User: The target is the DUF2267 domain-containing protein from Desulfocurvibacter africanus.

Target sequence: MNFSQFVQRVQERSSAPSREASTTAAISVLTTLSERISRGQRLNLSAQLPNELKPPFMTDDRQEGFGVEEFVRRVQGRCGVEHDEAAALSRAVLGTLNEAIAPGEIDDVASELPKEFDSLLSGNA

Starting binder: DDDLEDIKLAARALRNQIKNLLNGNAEGIYDEEERQRRIGRTERMLRFLLELLREEEEEEEEEE

Predicted starting complex, target first:
């Protein structure tokens, strides 16, 4: 899946009003995800994504341990949207990520996350 | 051509993220040091994309 296809799928899965809003959502959600996962998983996801979506995963920062409420709050702050929209955008982007990466890779990502993240991962399957 | 437009779109998204962090939509960020760390990280991501854009523009100029 290339960058244009990724952004289009995000827009189709969400109420985002434009390609620019969908791109902002995609990068915001992936940046927030990168903060919550291990360096190894960052590299694994980066290898499966187009160049325009690799920067969020190119960090040496330590893995943070926040939950789903803080995840959505970070997305909200990065996108400049209301809470419910931030949650919906998170589900849309993570669902698109699942489509873009090899089968079973999303389960490896989910294994690093608390169960409360199921609300963001299962709603897009 | 599509590659150039895609890189530009991604770069605009990173600039939007910086604006949101600066404009107080990040008022839930509880200290200024955390805000600055997130901005700095986003600036490094933007720098990466701007370098990709420069390389693509140079390749197109060489083809002409």
């Amino acid at each position: 899946m290339n960058f244009s296809q990724f952004v289009q799928r995000v827009q189709e899965r969400s109420s985002a009003p434009s390609r620019e809003a969908s791109t902002t959502a995609a990068i915001s959600v992936l940046t927030t995800l990168s903060e919550r996962i291990s360096r190894g998983q960052r590299l694994n996801l980066s290898a499966q994504l187009p160049n325009e979506l690799k920067p969020p995963f190119m960090t040496d920062d330590r893995q943070e341990g926040f939950g789903v409420e803080e995840f959505v709050r970070r997305v909200q702050g990065r996108c400049g949207v209301e809470h419910d929209e931030a949650a919906a955008l998170s589900r849309a982007v993570l669902g698109t990520l699942n489509e873009a990466i090899a089968p079973g890779e999303i389960d490896d990502v989910a294994s690093e996350l608390p169960k409360e993240f199921d609300s963001l991962l299962s709603g897009n399957a | 051509d599509d590659d150039l437009e895609d890189i530009k779109l991604a770069a605009r998204a990173l600039r939007n993220q910086i604006k949101n962090l600066l404009n107080g939509n990040a008022e839930g960020i509880y200290d200024e040091e955390e805000r600055q760390r997130r901005i700095g990280r986003t600036e490094r991501m933007l720098r990466f994309l701007l370098e990709l854009l420069r390389e693509e523009e140079e390749e197109e100029e060489e083809e002409e």

Reply: All structures and binding outcomes here come from computation rather than experiment.

User: What does the binder mutation R41K do in the first trial?

Reply: The modelled interface improves, making this the running best. On helix 2, lysine keeps the hydrogen bonds to target S34 and P56 and trades a salt bridge with E35 for one with D61. It also avoids arginine's closeness to target R78, which may ease repulsion.

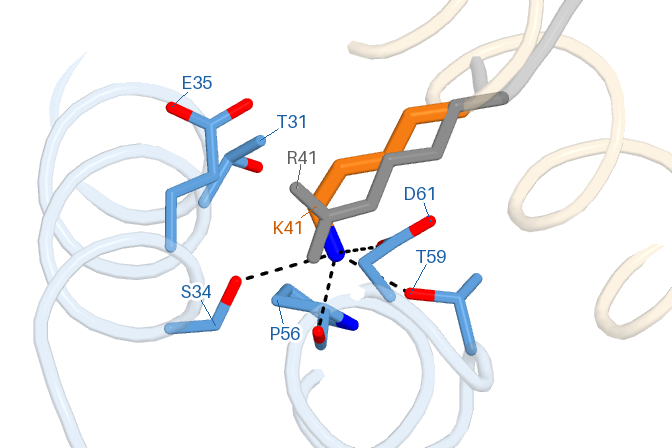
R41K beside target S34, E35, P56 and D61, with the old side chain gray, the new one orange and target residues blue. Only one of the repeated predictions is pictured each time, with dashes for its possible hydrogen bonds; the text counts only contacts that most of the models share.

User: What about A10M with R38E?

Reply: Computed binding goes down sharply, so neither stays. On helix 1, methionine reaches beyond target F3 to T23, I27, E52 and L53, possibly crowding a spot suited to alanine. On helix 2, glutamate pairs with target R78 but gives up salt bridges to E35 and E64.

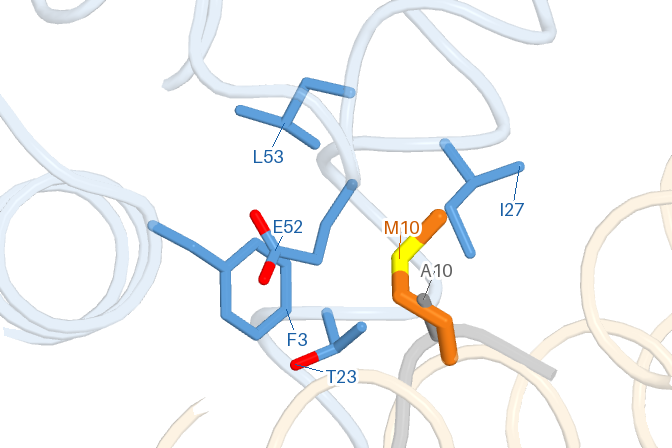
A10M among target F3, T23, I27, E52 and L53.

User: How do D3K, Q17M and A26Q fare?

Reply: This design is expected to be a stronger binder, and all three carry forward. Binder M17, on helix 1, trades a hydrogen bond to target T31 for packing against I27 and S28, a plausible fit for a nonpolar chain. Binder Q26, in the loop, meets target G77, while position 3 still only grazes target E52. No mutation can be credited alone.

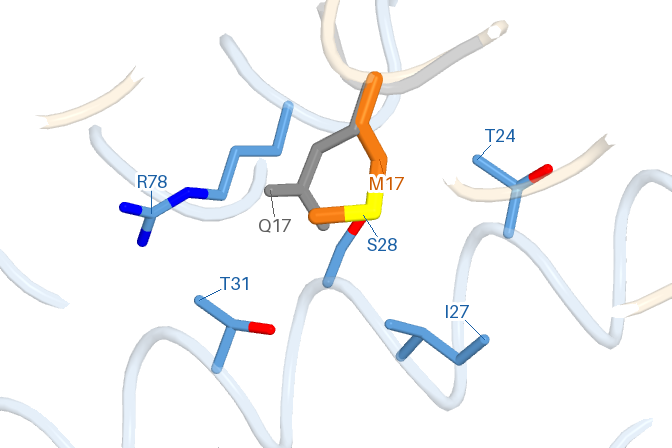
Q17M with target I27, S28, T31 and R78.

User: And A10M paired with Y30Q?

Reply: The pair underperforms in silico and is dropped. Methionine again extends toward target T23, I27 and L53, while loop position 30 loses its hydrogen bond to target R73. Either crowding or the missing bond could be responsible.

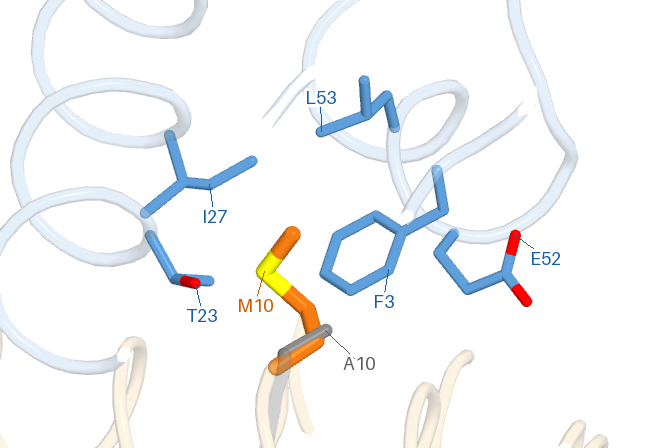
A10M facing target F3, T23, I27, E52 and L53.

User: What happens with D6N and L49M?

Reply: Computed binding goes up, giving a new running best. Asparagine on helix 1 forfeits a salt bridge to target R19, but hydrogen-bonds to S4 and removes a negative charge near E52. Binder M49 touches target E52 and P55 just as leucine does, so position 6 offers the clearer explanation, though it is not isolated.

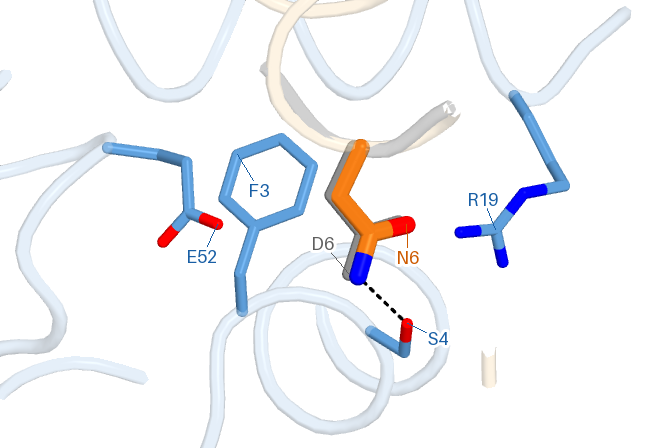
D6N near target F3, S4, R19 and E52.

User: How about L21V, R38M and M45A?

Reply: The modelled interface deteriorates, and the running best stands. Alanine at 45 keeps target P55 but cannot reach T31 or P56, probably leaving a gap under helix 2. Position 38 loses its salt bridge to target E70, and new contacts from binder V21 and M38 to target R78 apparently fail to compensate.

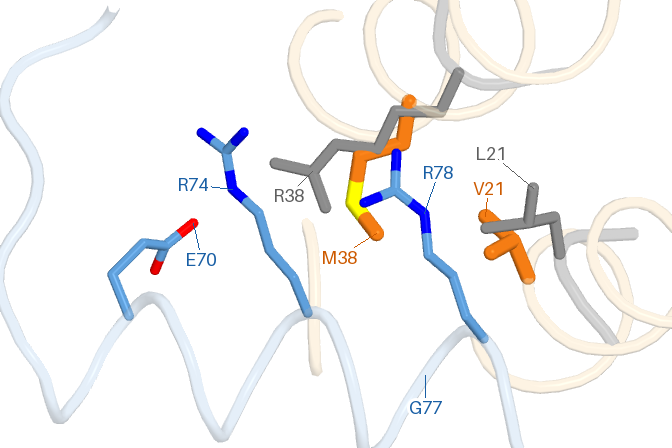
R38M and L21V beside target E70, R74, G77 and R78.

User: What do I7Y, R38E and M49K do together?

Reply: They are predicted to be severely damaging. Binder E38 pairs with target R78, but loses E70 and lies near the similarly charged E35. Binder K49 brings a charge beside target P55, which may prefer a nonpolar partner. Binder Y7 adds packing against target E52 without rescuing the design.

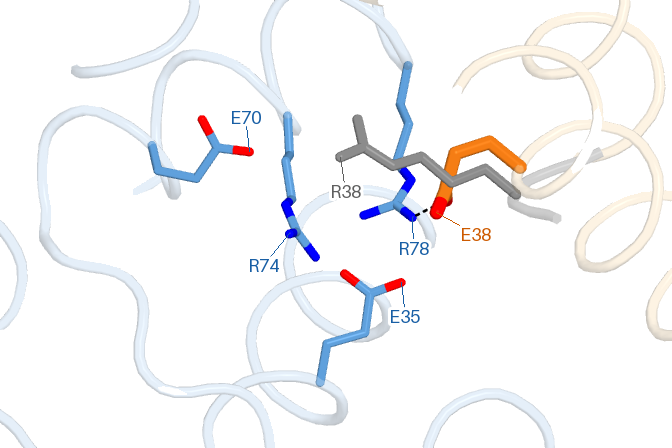
R38E amid target E35, E70, R74 and R78.

User: What about the aromatic set N6F, L9F and L21Y?

Reply: A much weaker binder is expected. Binder F6 loses the hydrogen bond to target S4, position 9 keeps the same neighbors, and binder Y21 hydrogen-bonds to target R78. Binder A10, A13 and N16 all lose contacts, suggesting that the rings disturb how helix 1 sits.

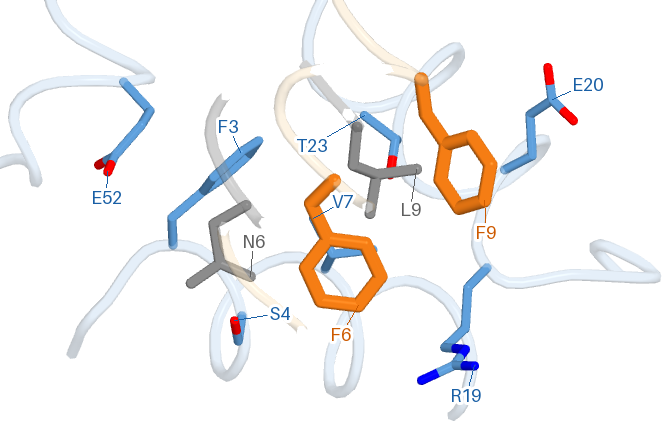
N6F and L9F with target F3, S4, R19, E20 and T23.

User: And L52Y alone?

Reply: It is predicted to be tolerated, with no clear gain, and is not kept. Leucine only brushes target N51, whereas tyrosine rests against it and forms a hydrogen bond. A bond at the interface's edge may offer little over bonding to water.

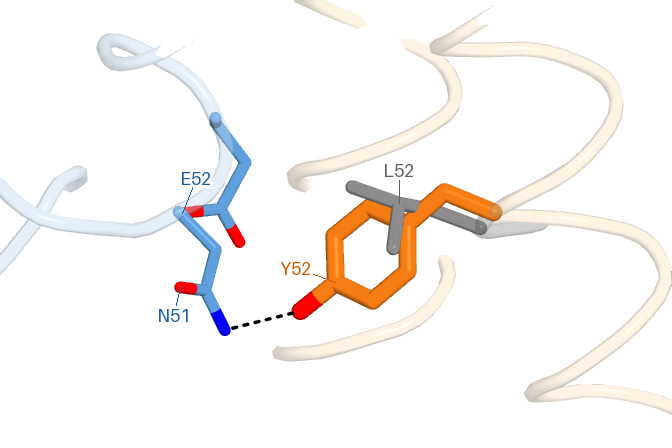
L52Y next to target N51 and E52.

User: What comes of N25P with L50Q?

Reply: Computed binding stays about level, so the running best is unchanged. Neither loop position 25 nor helix 2 position 50 has lasting contact with the target before or after, which fits the outcome.

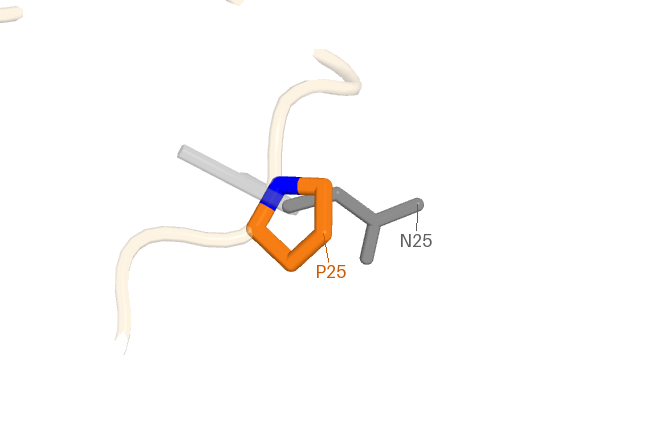
N25P, with no target residue near enough to draw.

User: How does M45W do?

Reply: It underperforms badly in silico. Tryptophan retains methionine's contacts with target T31, P55 and P56, and adds a hydrogen bond to the P55 backbone. However, binder K41 loses target T31 and S34, so the large ring may displace its neighbor one helical turn away.

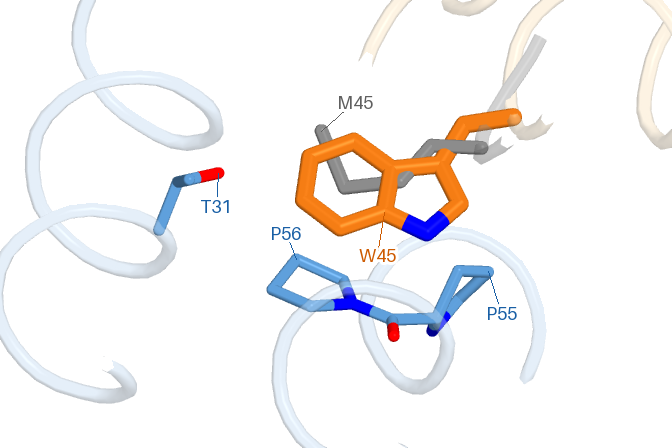
M45W against target T31, P55 and P56.

User: What about L21V, Q26K and R38W?

Reply: Computed binding goes down. Tryptophan lies against target R74 and R78 but cannot replace the salt bridge to E70, and binder K41 loses its bridge to target E35. Positions 21 and 26 have little contact either way, so the lost charge pairs are a plausible cause.

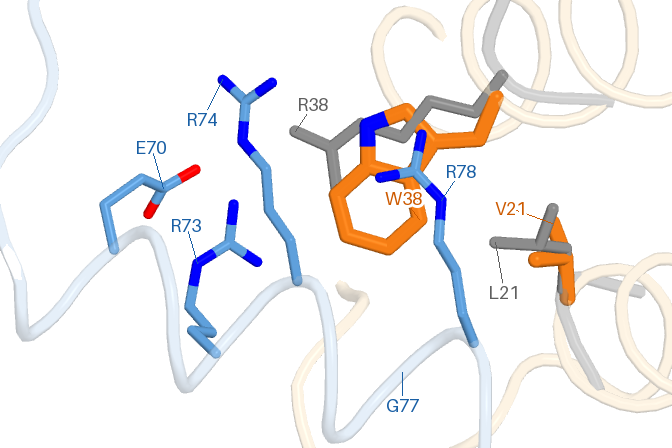
R38W and L21V near target E70, R74, G77 and R78.

User: And N16T with R38M?

Reply: The modelled interface holds roughly steady, and neither is adopted. Threonine gives up hydrogen bonds to target E20 and T24, while methionine loses target E70 but packs along R74 and R78. Those polar contacts thus seem dispensable here, perhaps because removing a positive charge near the target's arginines offsets their loss.

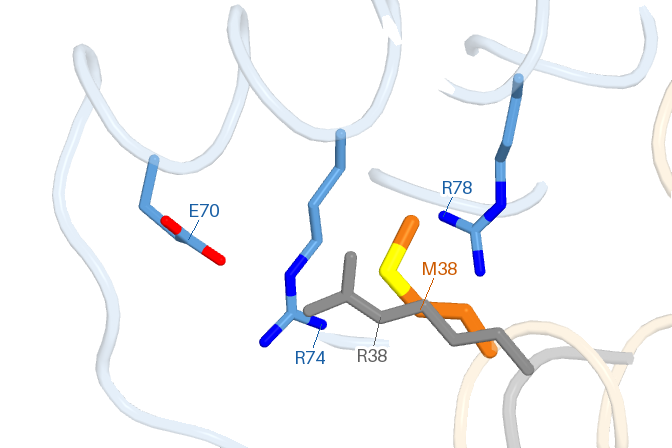
R38M with target E70, R74 and R78.

User: What follows from L9V, R38L and L52I?

Reply: The design is expected to be a weaker binder. The shorter valine keeps target T23 and gains F3, but no longer reaches R19 or E20. Binder L38 touches target R74 without bridging to E70, and position 52 remains marginal. Either loss could contribute.

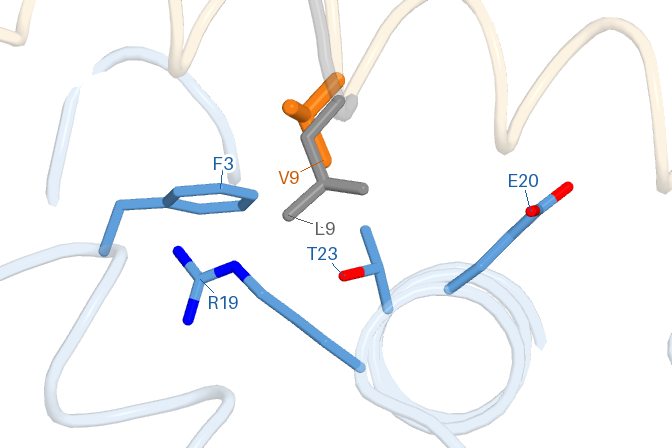
L9V beside target F3, R19, E20 and T23.

User: What if L9V comes with A10L?

Reply: The modelled interface deteriorates markedly. Valine retains only target T23, while binder L10 leaves target F3 for I27 and E52. Binder N6 and R12 also lose polar contacts, suggesting that shifting bulk from position 9 to 10 unsettles helix 1.

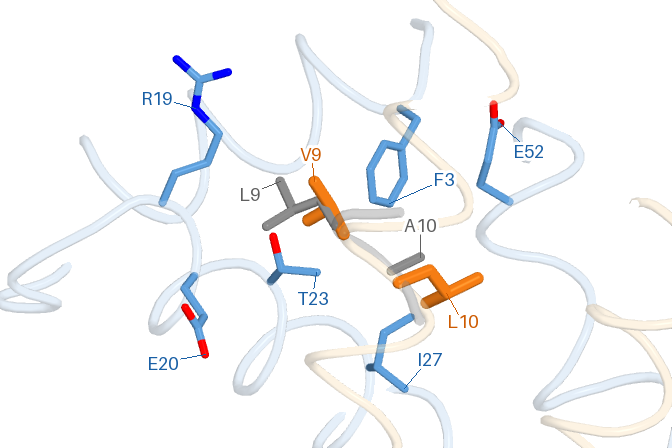
L9V and A10L among target F3, R19, E20, T23, I27 and E52.

User: How do L9K, A10N and F48Y compare with the running best?

Reply: They underperform by a wide margin in silico. Lysine loses leucine's packing and places a positive charge near target R19. Asparagine bonds to the backbone of target E52 but leaves F3. Binder Y48 keeps target P55 and M58, so the polar substitutions on helix 1 look the likelier cause.

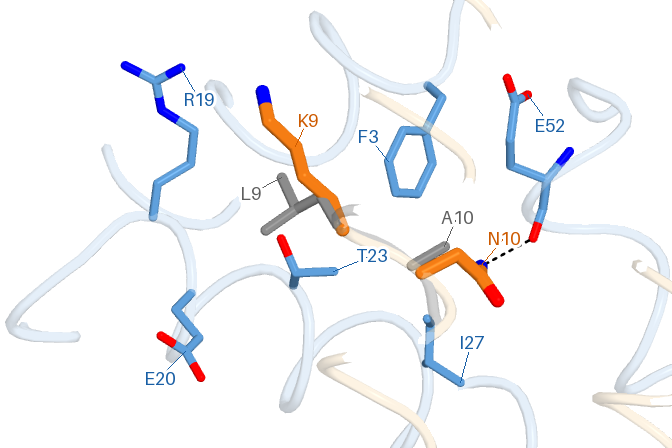
A10N and L9K with target F3, R19, I27 and E52.

User: What about L14T, M17K and N20I?

Reply: Computed binding falls steeply. Threonine scarcely reaches target I27, and lysine abandons both I27 and S28, probably leaving that patch poorly covered. Isoleucine loses all the steady contacts of binder N20, including hydrogen bonds to the backbone of target R78 and C79, which a hydrocarbon side chain cannot make.

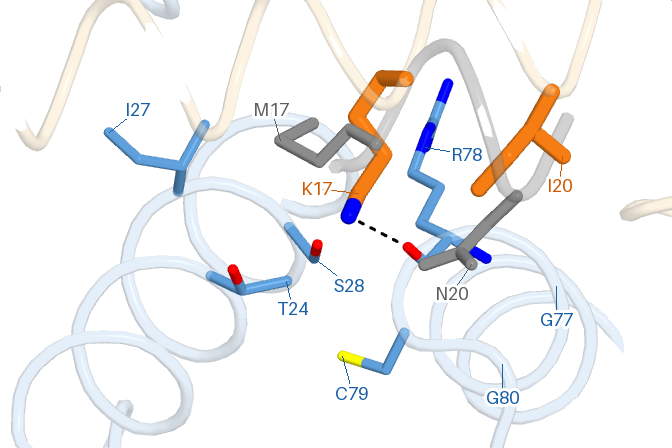
M17K and N20I near target I27, S28, R78, C79 and G80.

User: And L9E, A13H and F48W?

Reply: The combination is predicted to be highly damaging. Glutamate replaces leucine's packing with a salt bridge to target R19 and a hydrogen bond to T23. Histidine bonds to target T24, and tryptophan keeps target P55 and M58. Yet binder A10, R12 and L14 lose packing, as though histidine props helix 1 away.

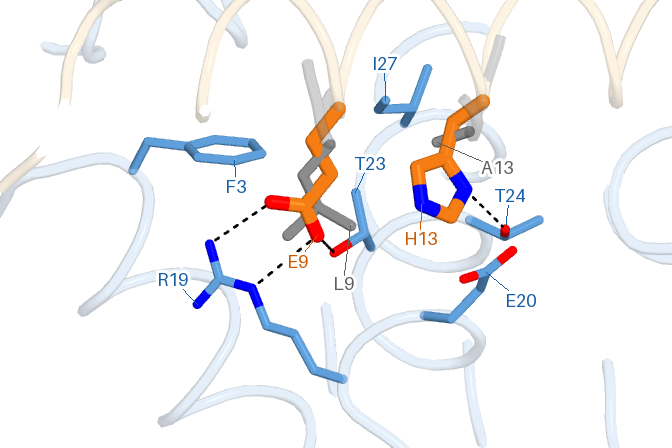
A13H and L9E beside target R19, E20, T23, T24 and I27.

User: What does A13Y with M49L give?

Reply: It is expected to be a far weaker binder. Leucine restores the starting residue at 49 and keeps target E52 and P55. Tyrosine leaves target T23 and reaches I27 and S28, while binder A10 and R12 lose contacts. The likely reading is that position 13 has little room for a ring.

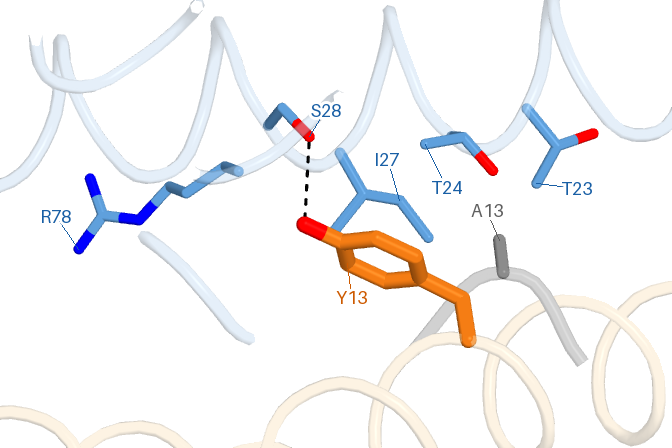
A13Y among target T23, T24, I27 and S28.

User: Which design comes out best overall?

Reply: The design from the fifth trial, carrying D3K, D6N, Q17M, A26Q, R41K and L49M, far outperforms the start in silico, and its interface is predicted with confidence.

Final binder: DDKLENIKLAARALRNMIKNLLNGNQEGIYDEEERQRRIGKTERMLRFMLELLREEEEEEEEEE

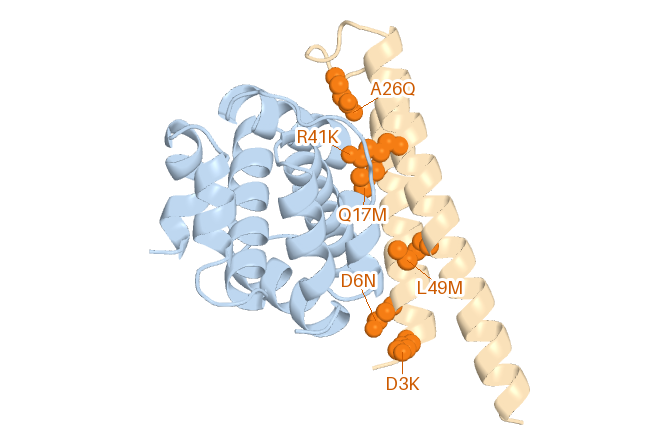
The final complex, with the target pale blue, the binder pale orange and the mutated side chains as orange spheres.

User: What does this target want from a binder?

Reply: On helix 1, the predictions favor leucine at 9 against target R19, E20 and T23, small alanines at 10 and 13, and nonpolar chains at 14 and 17 over target I27. Neutral hydrogen bonders flank this strip: asparagine at 6 for target S4, and at 20 for the backbone of target R78 and C79.

On helix 2, they favor lysine over arginine at 41, near target S34 and E35, with methionines at 45 and 49 and phenylalanine at 48 around target P55. Arginine at 38 pairs with target E70, although methionine is tolerated in one combination.

The predictions argue against bulk at 10 or 13, a shorter or charged chain at 9, glutamate at 38 and tryptophan at 45. Most of these preferences are inferred from combined mutations; only R41K and M45W isolate theirs. A larger side chain often gains contacts while its neighbors lose theirs, so the fit of the whole helix appears to matter more than any added contact.